Editing a minibinder against Prochlorococcus penicillin amidase

The target is penicillin amidase from Prochlorococcus, possibly just one domain of it.

Target sequence: MIRSLLLLQLILTSLPVDARPELGVEENKENSTEITRDTEMINLGRDIGWIDATCSWFGWGHLSLENTKTSISVITEEIEKEHGADMYAWVIERTAKRYPSCKLGLPSL

Starting binder: MSEKEEAKRLLQTEYDIFDFMEELIEKKKETDDPEKKERIKKLFDRAYKVAFTLLRTEKVDEAEEALEELEKELEEIE

Predicted starting complex, target first:
């Protein structure tokens, strides 16, 4: 229970960061480019957090390999499309190091 | 409904699904019956899919209906 709650809190703290402080930016409320960049970074953090939760549930024996593979494939394909091949490779390598059992669910580089 | 109210409802629904998944983990530990353990594991997989779909599509009504169905199924296991 406590480990699952901690993972949920990690995922959900990533989700509510929409109210990100405006520290360190020149604010133009009409600047759609800056708003888009902030959204992309929040989405990347959420995607990485979901991969971490997925690999944790798989490693603990709660989640099937099929779900692990399917979800990670979807997320990493979107990361590659939106953030490029370098970010895609980094996420896969990082995940494999942090969750060795999750290598079974990762796409090949 | 305002964007802030929609975001709160979305987050609450994700919390509800994760709470249900945590309940499944605890129920799985509380039984020694391998048939019940397997049924609970299948419910976990389905709840995970509901949460993942909600994260990607933000279709809150569909997630709420799916969660209600899963909750009824857990009651039938017990």
């Amino acid at each position: 229970m406590i480990r699952s709650l901690l993972l949920l809190q990690l995922i959900l703290t990533s989700l509510p960061v929409d109210a990100r402080p405006e520290l360190g930016v020149e604010e133009n409320k009409e600047n759609s480019t800056e708003i888009t960049r902030d959204t992309e970074m929040i989405n990347l953090g959420r995607d990485i957090g979901w991969i971490d939760a997925t690999c944790s549930w798989f490693g603990w024996g709660h989640l099937s390999l099929e779900n692990t593979k399917t979800s990670i494939s979807v997320i990493t394909e979107e990361i590659e499309k939106e953030h490029g091949a370098d970010m895609y490779a980094w996420v896969i390598e990082r995940t494999a190091k942090r969750y060795p059992s999750c290598k079974l669910g990762l796409p090949s580089l | 409904m305002s964007e802030k109210e929609e975001a709160k409802r979305l987050l609450q629904t994700e919390y509800d699904i994760f709470d249900f998944m945590e309940e499944l983990i605890e129920k799985k530990k509380e039984t020694d019956d391998p048939e019940k353990k397997e049924r609970i594991k299948k419910l976990f997989d389905r709840a995970y899919k509901v949460a993942f779909t909600l994260l990607r599509t933000e279709k809150v009504d569909e997630a709420e209906e799916a969660l209600e169905e899963l909750e009824k199924e857990l009651e039938e296991i017990e």

All structures and binding effects described here are predicted by computer rather than measured in a lab.

What does F44I, in the binder's second helix, do?

Result: Predicted binding is far weaker. F44 lies against target W57, H62 and L63, whereas isoleucine only grazes the last two and loses W57. The shorter, branched side chain probably cannot fill the ring's space. Binder L11 and Y15 pick up target L12 and L8, but the starting design stays.

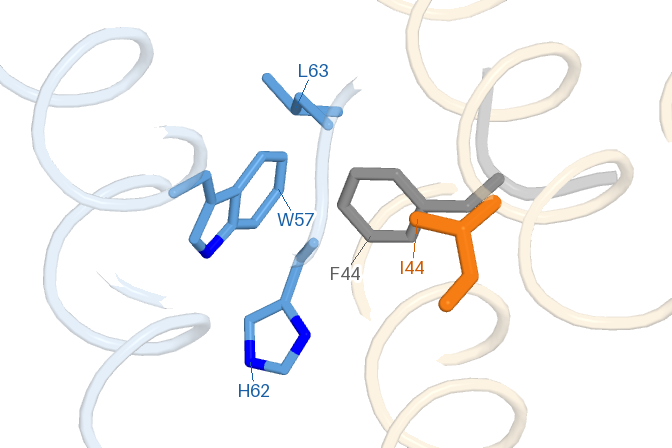
F44I beside target W57, H62 and L63, with the old side chain gray, the new one orange and target residues blue. These views use one predicted model apiece and draw its polar contacts as dashes; a bond that most other predictions lack is treated as absent in the text.

What happens when E22K reverses a charge in the first helix?

Result: Computed binding hardly moves. E22 touches target M1, while lysine finds no lasting partner. The binder repositions and its A51 leaves target W50, at no evident cost. The edit is not kept.

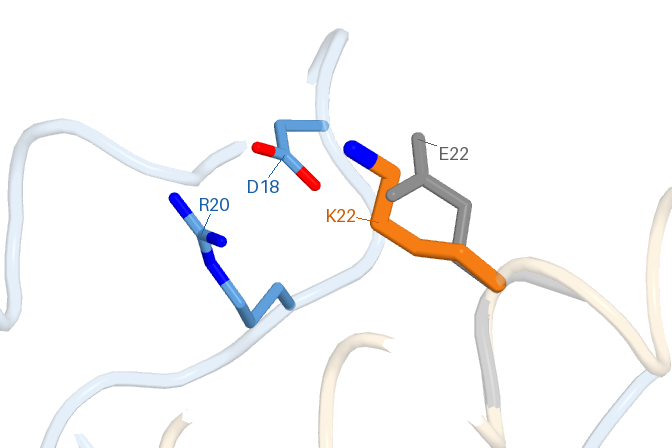
E22K with target D18 and R20, the old binder overlaid on the new pose.

How does D45P, in the second helix, fare?

Result: It is predicted to diminish binding greatly, and is dropped. D45 hydrogen-bonds to target S64, including its backbone, and to N67. The mutant cannot be placed reliably on the target, so its contacts are unknown. Proline has no polar side chain for those bonds and may also distort the helix.

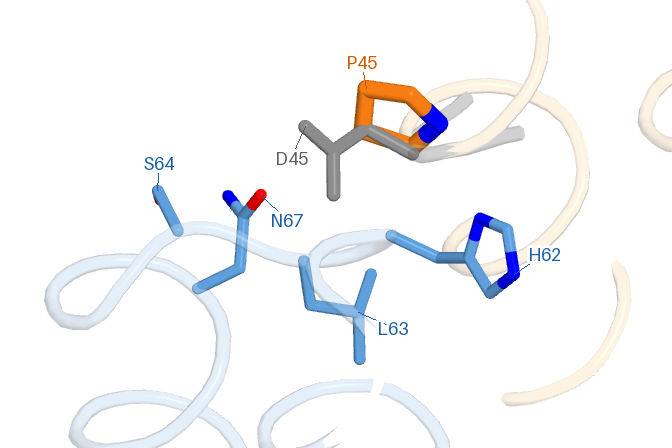
D45P with target H62, L63, S64 and N67.

What comes of F52H, further along that helix?

Result: Computed binding goes down, so F52 stays. Phenylalanine rests against target W50, S71, V74 and I75. Histidine adds a hydrogen bond to S71 but loses V74, suggesting that this mostly hydrophobic patch values nonpolar coverage more than an extra polar bond.

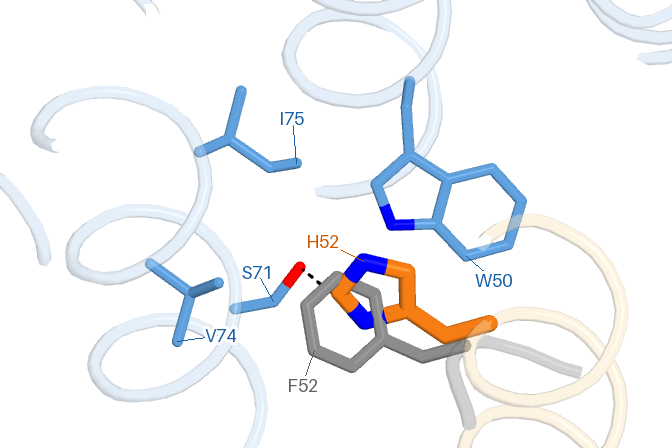
F52H with target W50, S71, V74 and I75.

What is the effect of Y48L, in the middle of the second helix?

Result: Predicted binding is much weaker, and the edit is discarded. Y48 nestles among target W50, T54, W57, L63, N67 and S71, hydrogen-bonding to W50, T54 and S71. With leucine, no dependable binding arrangement emerges. Losing both the ring and its hydroxyl probably removes a central anchor.

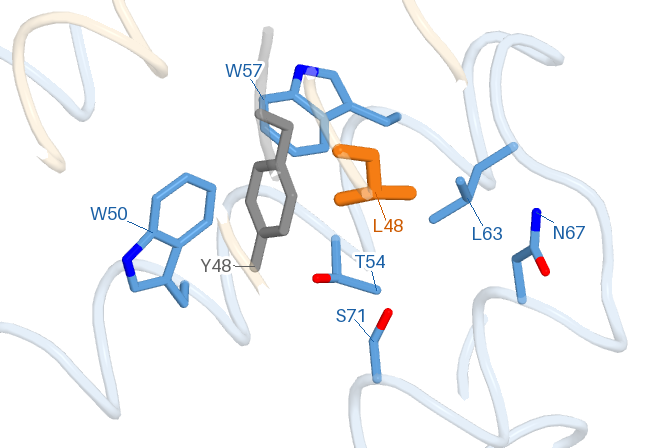
Y48L with target W50, T54, W57, L63, N67 and S71.

What happens when D45N swaps an acid for an amide?

Result: The edit is predicted to boost binding. As the binder resettles, N45 retains the hydrogen bonds to target S64 and N67, adds one to the backbone of H62, and leans on L63 instead of S64. Unlike aspartate or proline, asparagine has a side chain that can donate a hydrogen bond, which likely suits this loop's backbone. This mutant becomes the best design so far.

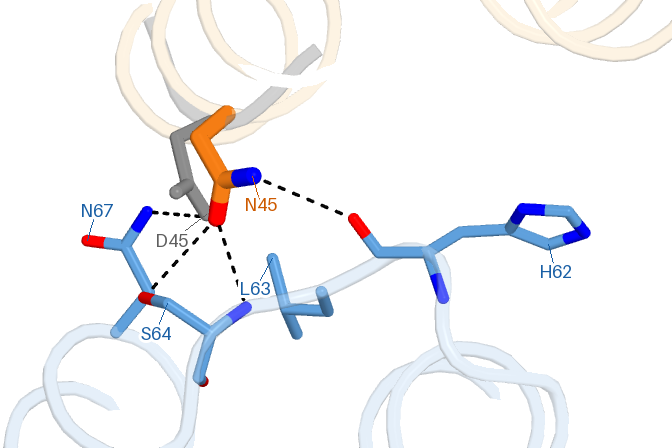
D45N with target H62, L63, S64 and N67.

What does E22K do with N45 in place?

Result: Predicted binding is essentially unchanged. E22 now touches target R3, and lysine again has no regular contact. That edge of the interface seems to contribute little, and E22 stays.

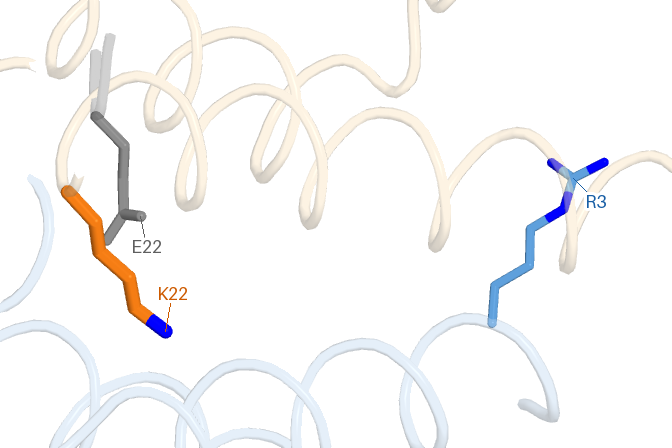
E22K with target R3.

How does A7D, early in the first helix, fare?

Result: Computed binding holds level. Neither alanine nor aspartate engages the target consistently, so the new charge has no apparent partner. The edit is left out.

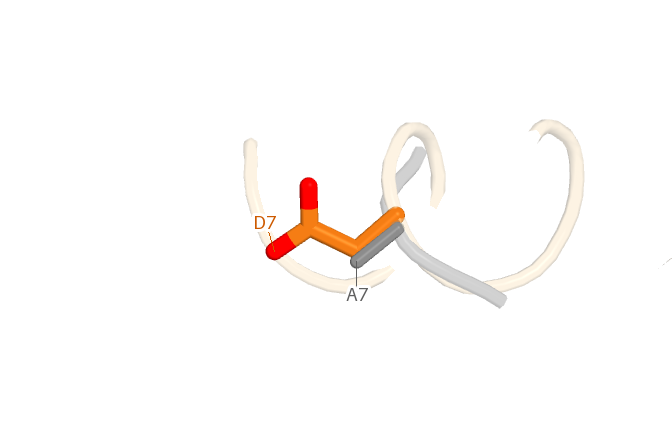
A7D, with no target residue near enough to draw.

What does the larger ring of Y48W do?

Result: It is predicted to diminish binding. Tryptophan keeps most of tyrosine's neighbors but loses target T54 and the hydrogen bonds to W50 and S71. The binder moves, giving up the N45 backbone bond to target N67, the A51 contact with target W50 and the R56 salt bridge to target D47. Taken with Y48L, this suggests the site needs tyrosine's particular shape and hydroxyl. Y48 stays.

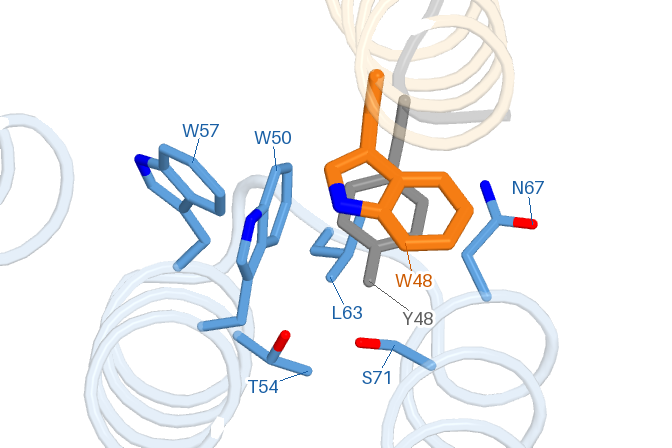
Y48W with target W50, T54, W57, L63, N67 and S71.

What follows from E14Q, which removes a charge from the first helix?

Result: Predicted binding stays about the same. Glutamate only brushes target W50 and glutamine only brushes target S14, so neither seems to offer much hold. The edit is not adopted.

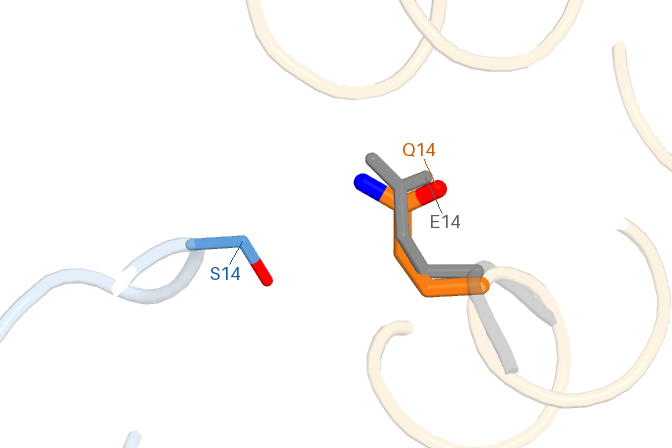
E14Q with target S14, the old binder superimposed on the new pose.

What happens when L55E puts an acid late in the second helix?

Result: Computed binding goes up. Leucine lies against target R46 and W50. Glutamate keeps the W50 contact and forms a salt bridge with R46, and that charge pairing plausibly explains the gain. In the adjusted position binder E14 also pairs with R46, while Y48 loses its hydrogen bond to W50 and A51 draws away from the same residue. D45N/L55E is now the best design so far.

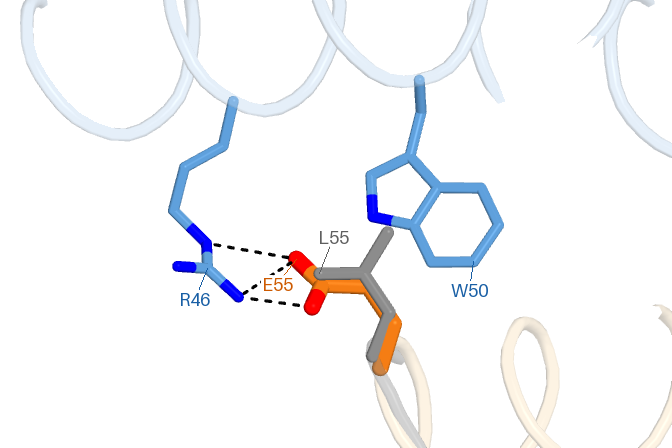
L55E with target R46 and W50.

What does K29Y, late in the first helix, do?

Result: There is no clear change in predicted binding. Lysine has no stable target contact, whereas tyrosine reaches target H62, and a shift lets binder K28 hydrogen-bond to the backbone of target G61. These peripheral additions seem worth little, and K29 stays.

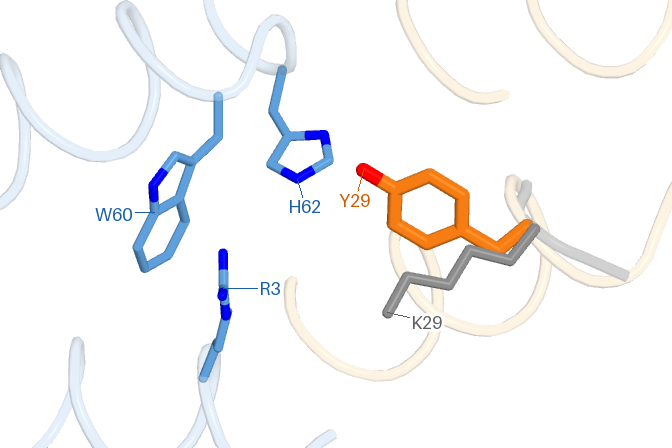
K29Y with target R3, W60 and H62.

How does E14Q fare now that E14 pairs with target R46?

Result: Computed binding remains about level. Glutamine gives up the salt bridge and just grazes target W50, while the binder moves so that its Y15 and F18 meet target I11 and L10. Either the bridge is dispensable or these contacts offset its loss. E14 is retained.

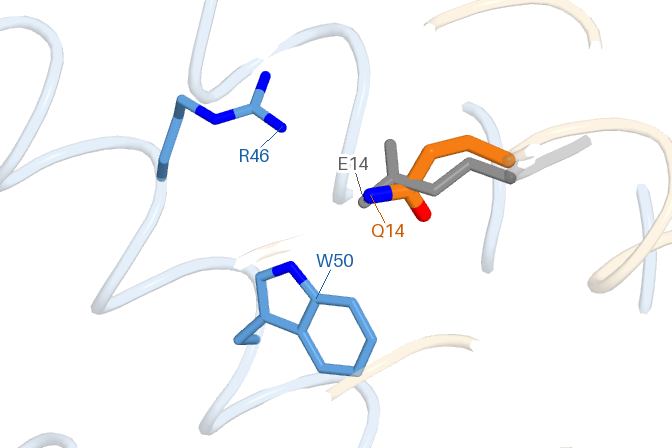
E14Q with target R46 and W50.

What does F44I do alongside D45N/L55E?

Result: Predicted binding is weaker. Of the ring's target neighbors W57, H62 and L63, isoleucine holds only H62. The repositioned binder gains a bond from K28 to the backbone of target G61, but that apparently cannot replace the aromatic packing. F44 stays.

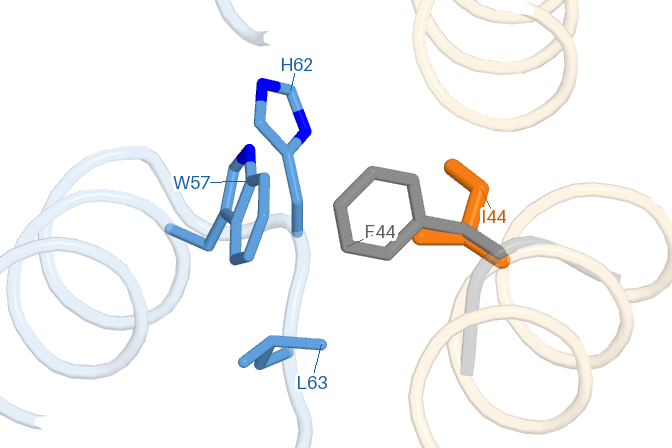
F44I with target W57, H62 and L63.

What happens when Y15N removes a ring from the first helix?

Result: Computed binding is little affected, although the binder sits differently. Neither side chain maintains contact with the target, so the ring appears unnecessary for the interface. The edit is set aside.

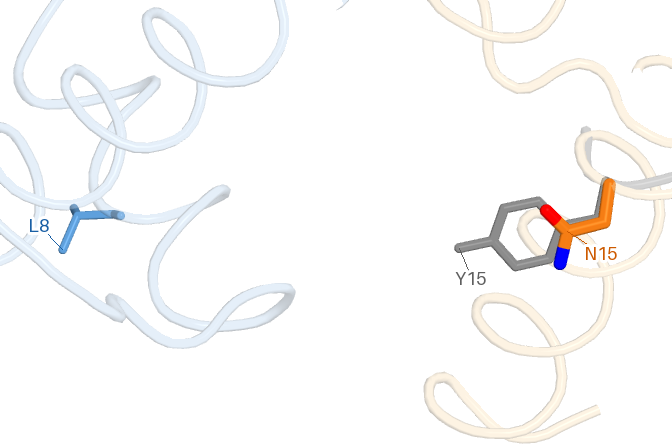
Y15N with target L8.

What about E26Q, further along that helix?

Result: Predicted binding is much as before. The binder's placement changes, but neither acid nor amide has a consistent target partner, so this charge seems unimportant. E26 remains.

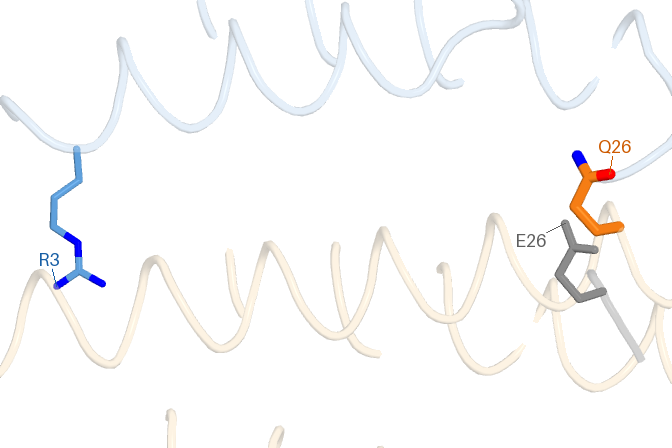
E26Q with target R3.

What does adding a hydroxyl with A51S, in the second helix, do?

Result: Computed binding goes down, and the edit is dropped. Alanine and serine both just skim target W50. Binder E14 loses its salt bridge to target R46, but E14Q lost that without penalty, so the contacts leave the decline unexplained.

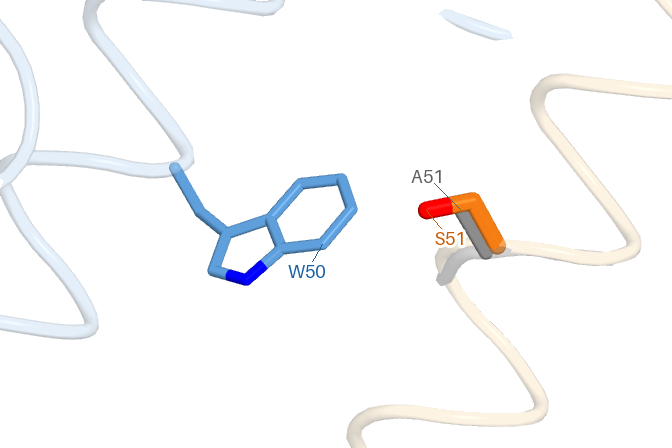
A51S with target W50.

How does the positive charge of Y15K fare?

Result: Predicted binding neither rises nor falls appreciably. Lysine, like tyrosine, makes no persistent target contact. The binder shifts, trading the E14 bridge to target R46 for a K28 bond to the backbone of target G61. The edit is not carried forward.

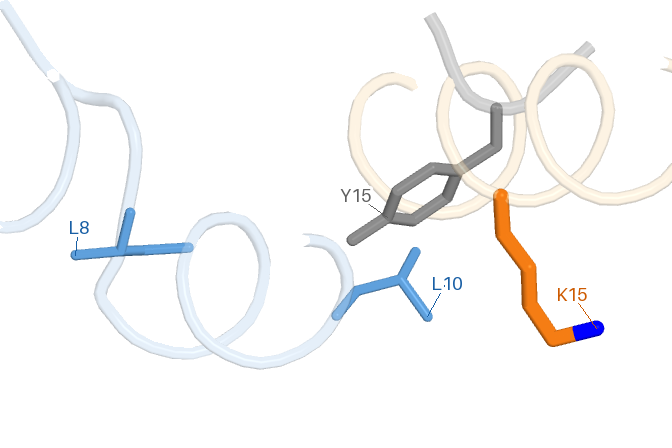
Y15K with target L8 and L10.

The best design overall is D45N/L55E, with a confidently modelled interface and far stronger predicted binding than the start.

Final binder: MSEKEEAKRLLQTEYDIFDFMEELIEKKKETDDPEKKERIKKLFNRAYKVAFTLERTEKVDEAEEALEELEKELEEIE

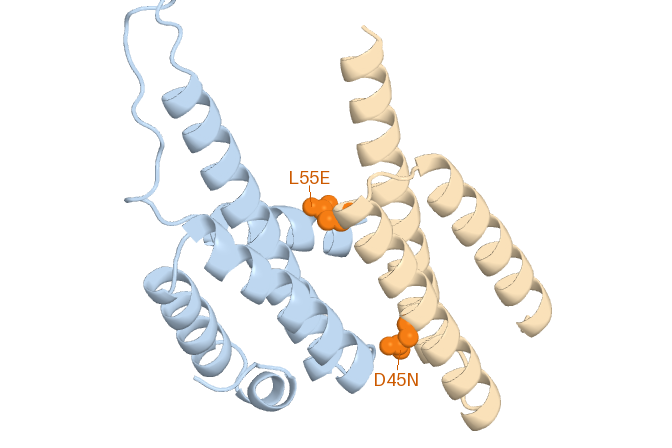
The final complex, with the target pale blue, the binder pale orange and side chains that differ from the start as orange spheres.

What does this target want from a binder?

The predictions favor an aromatic core on the binder's second helix: F44 against target W57, H62 and L63; Y48 between target W50 and W57, hydrogen-bonding to T54 and S71; and F52 over target W50, V74 and I75. Around it they favor asparagine at binder position 45, bonding to the target's H62 to S64 loop and N67, and glutamate at 55, pairing with target R46.

Other binder residues contribute contacts but were never edited: F18, M21 and I25 cover target W50, W57 and H62, K49 touches target N67, and R56 bridges to target D47 and E78.

The predictions argue against isoleucine at binder position 44, proline at 45, leucine or tryptophan at 48, serine at 51 and histidine at 52. They are largely indifferent to the edits tried at 7, 14, 15, 22, 26 and 29, all on the first helix.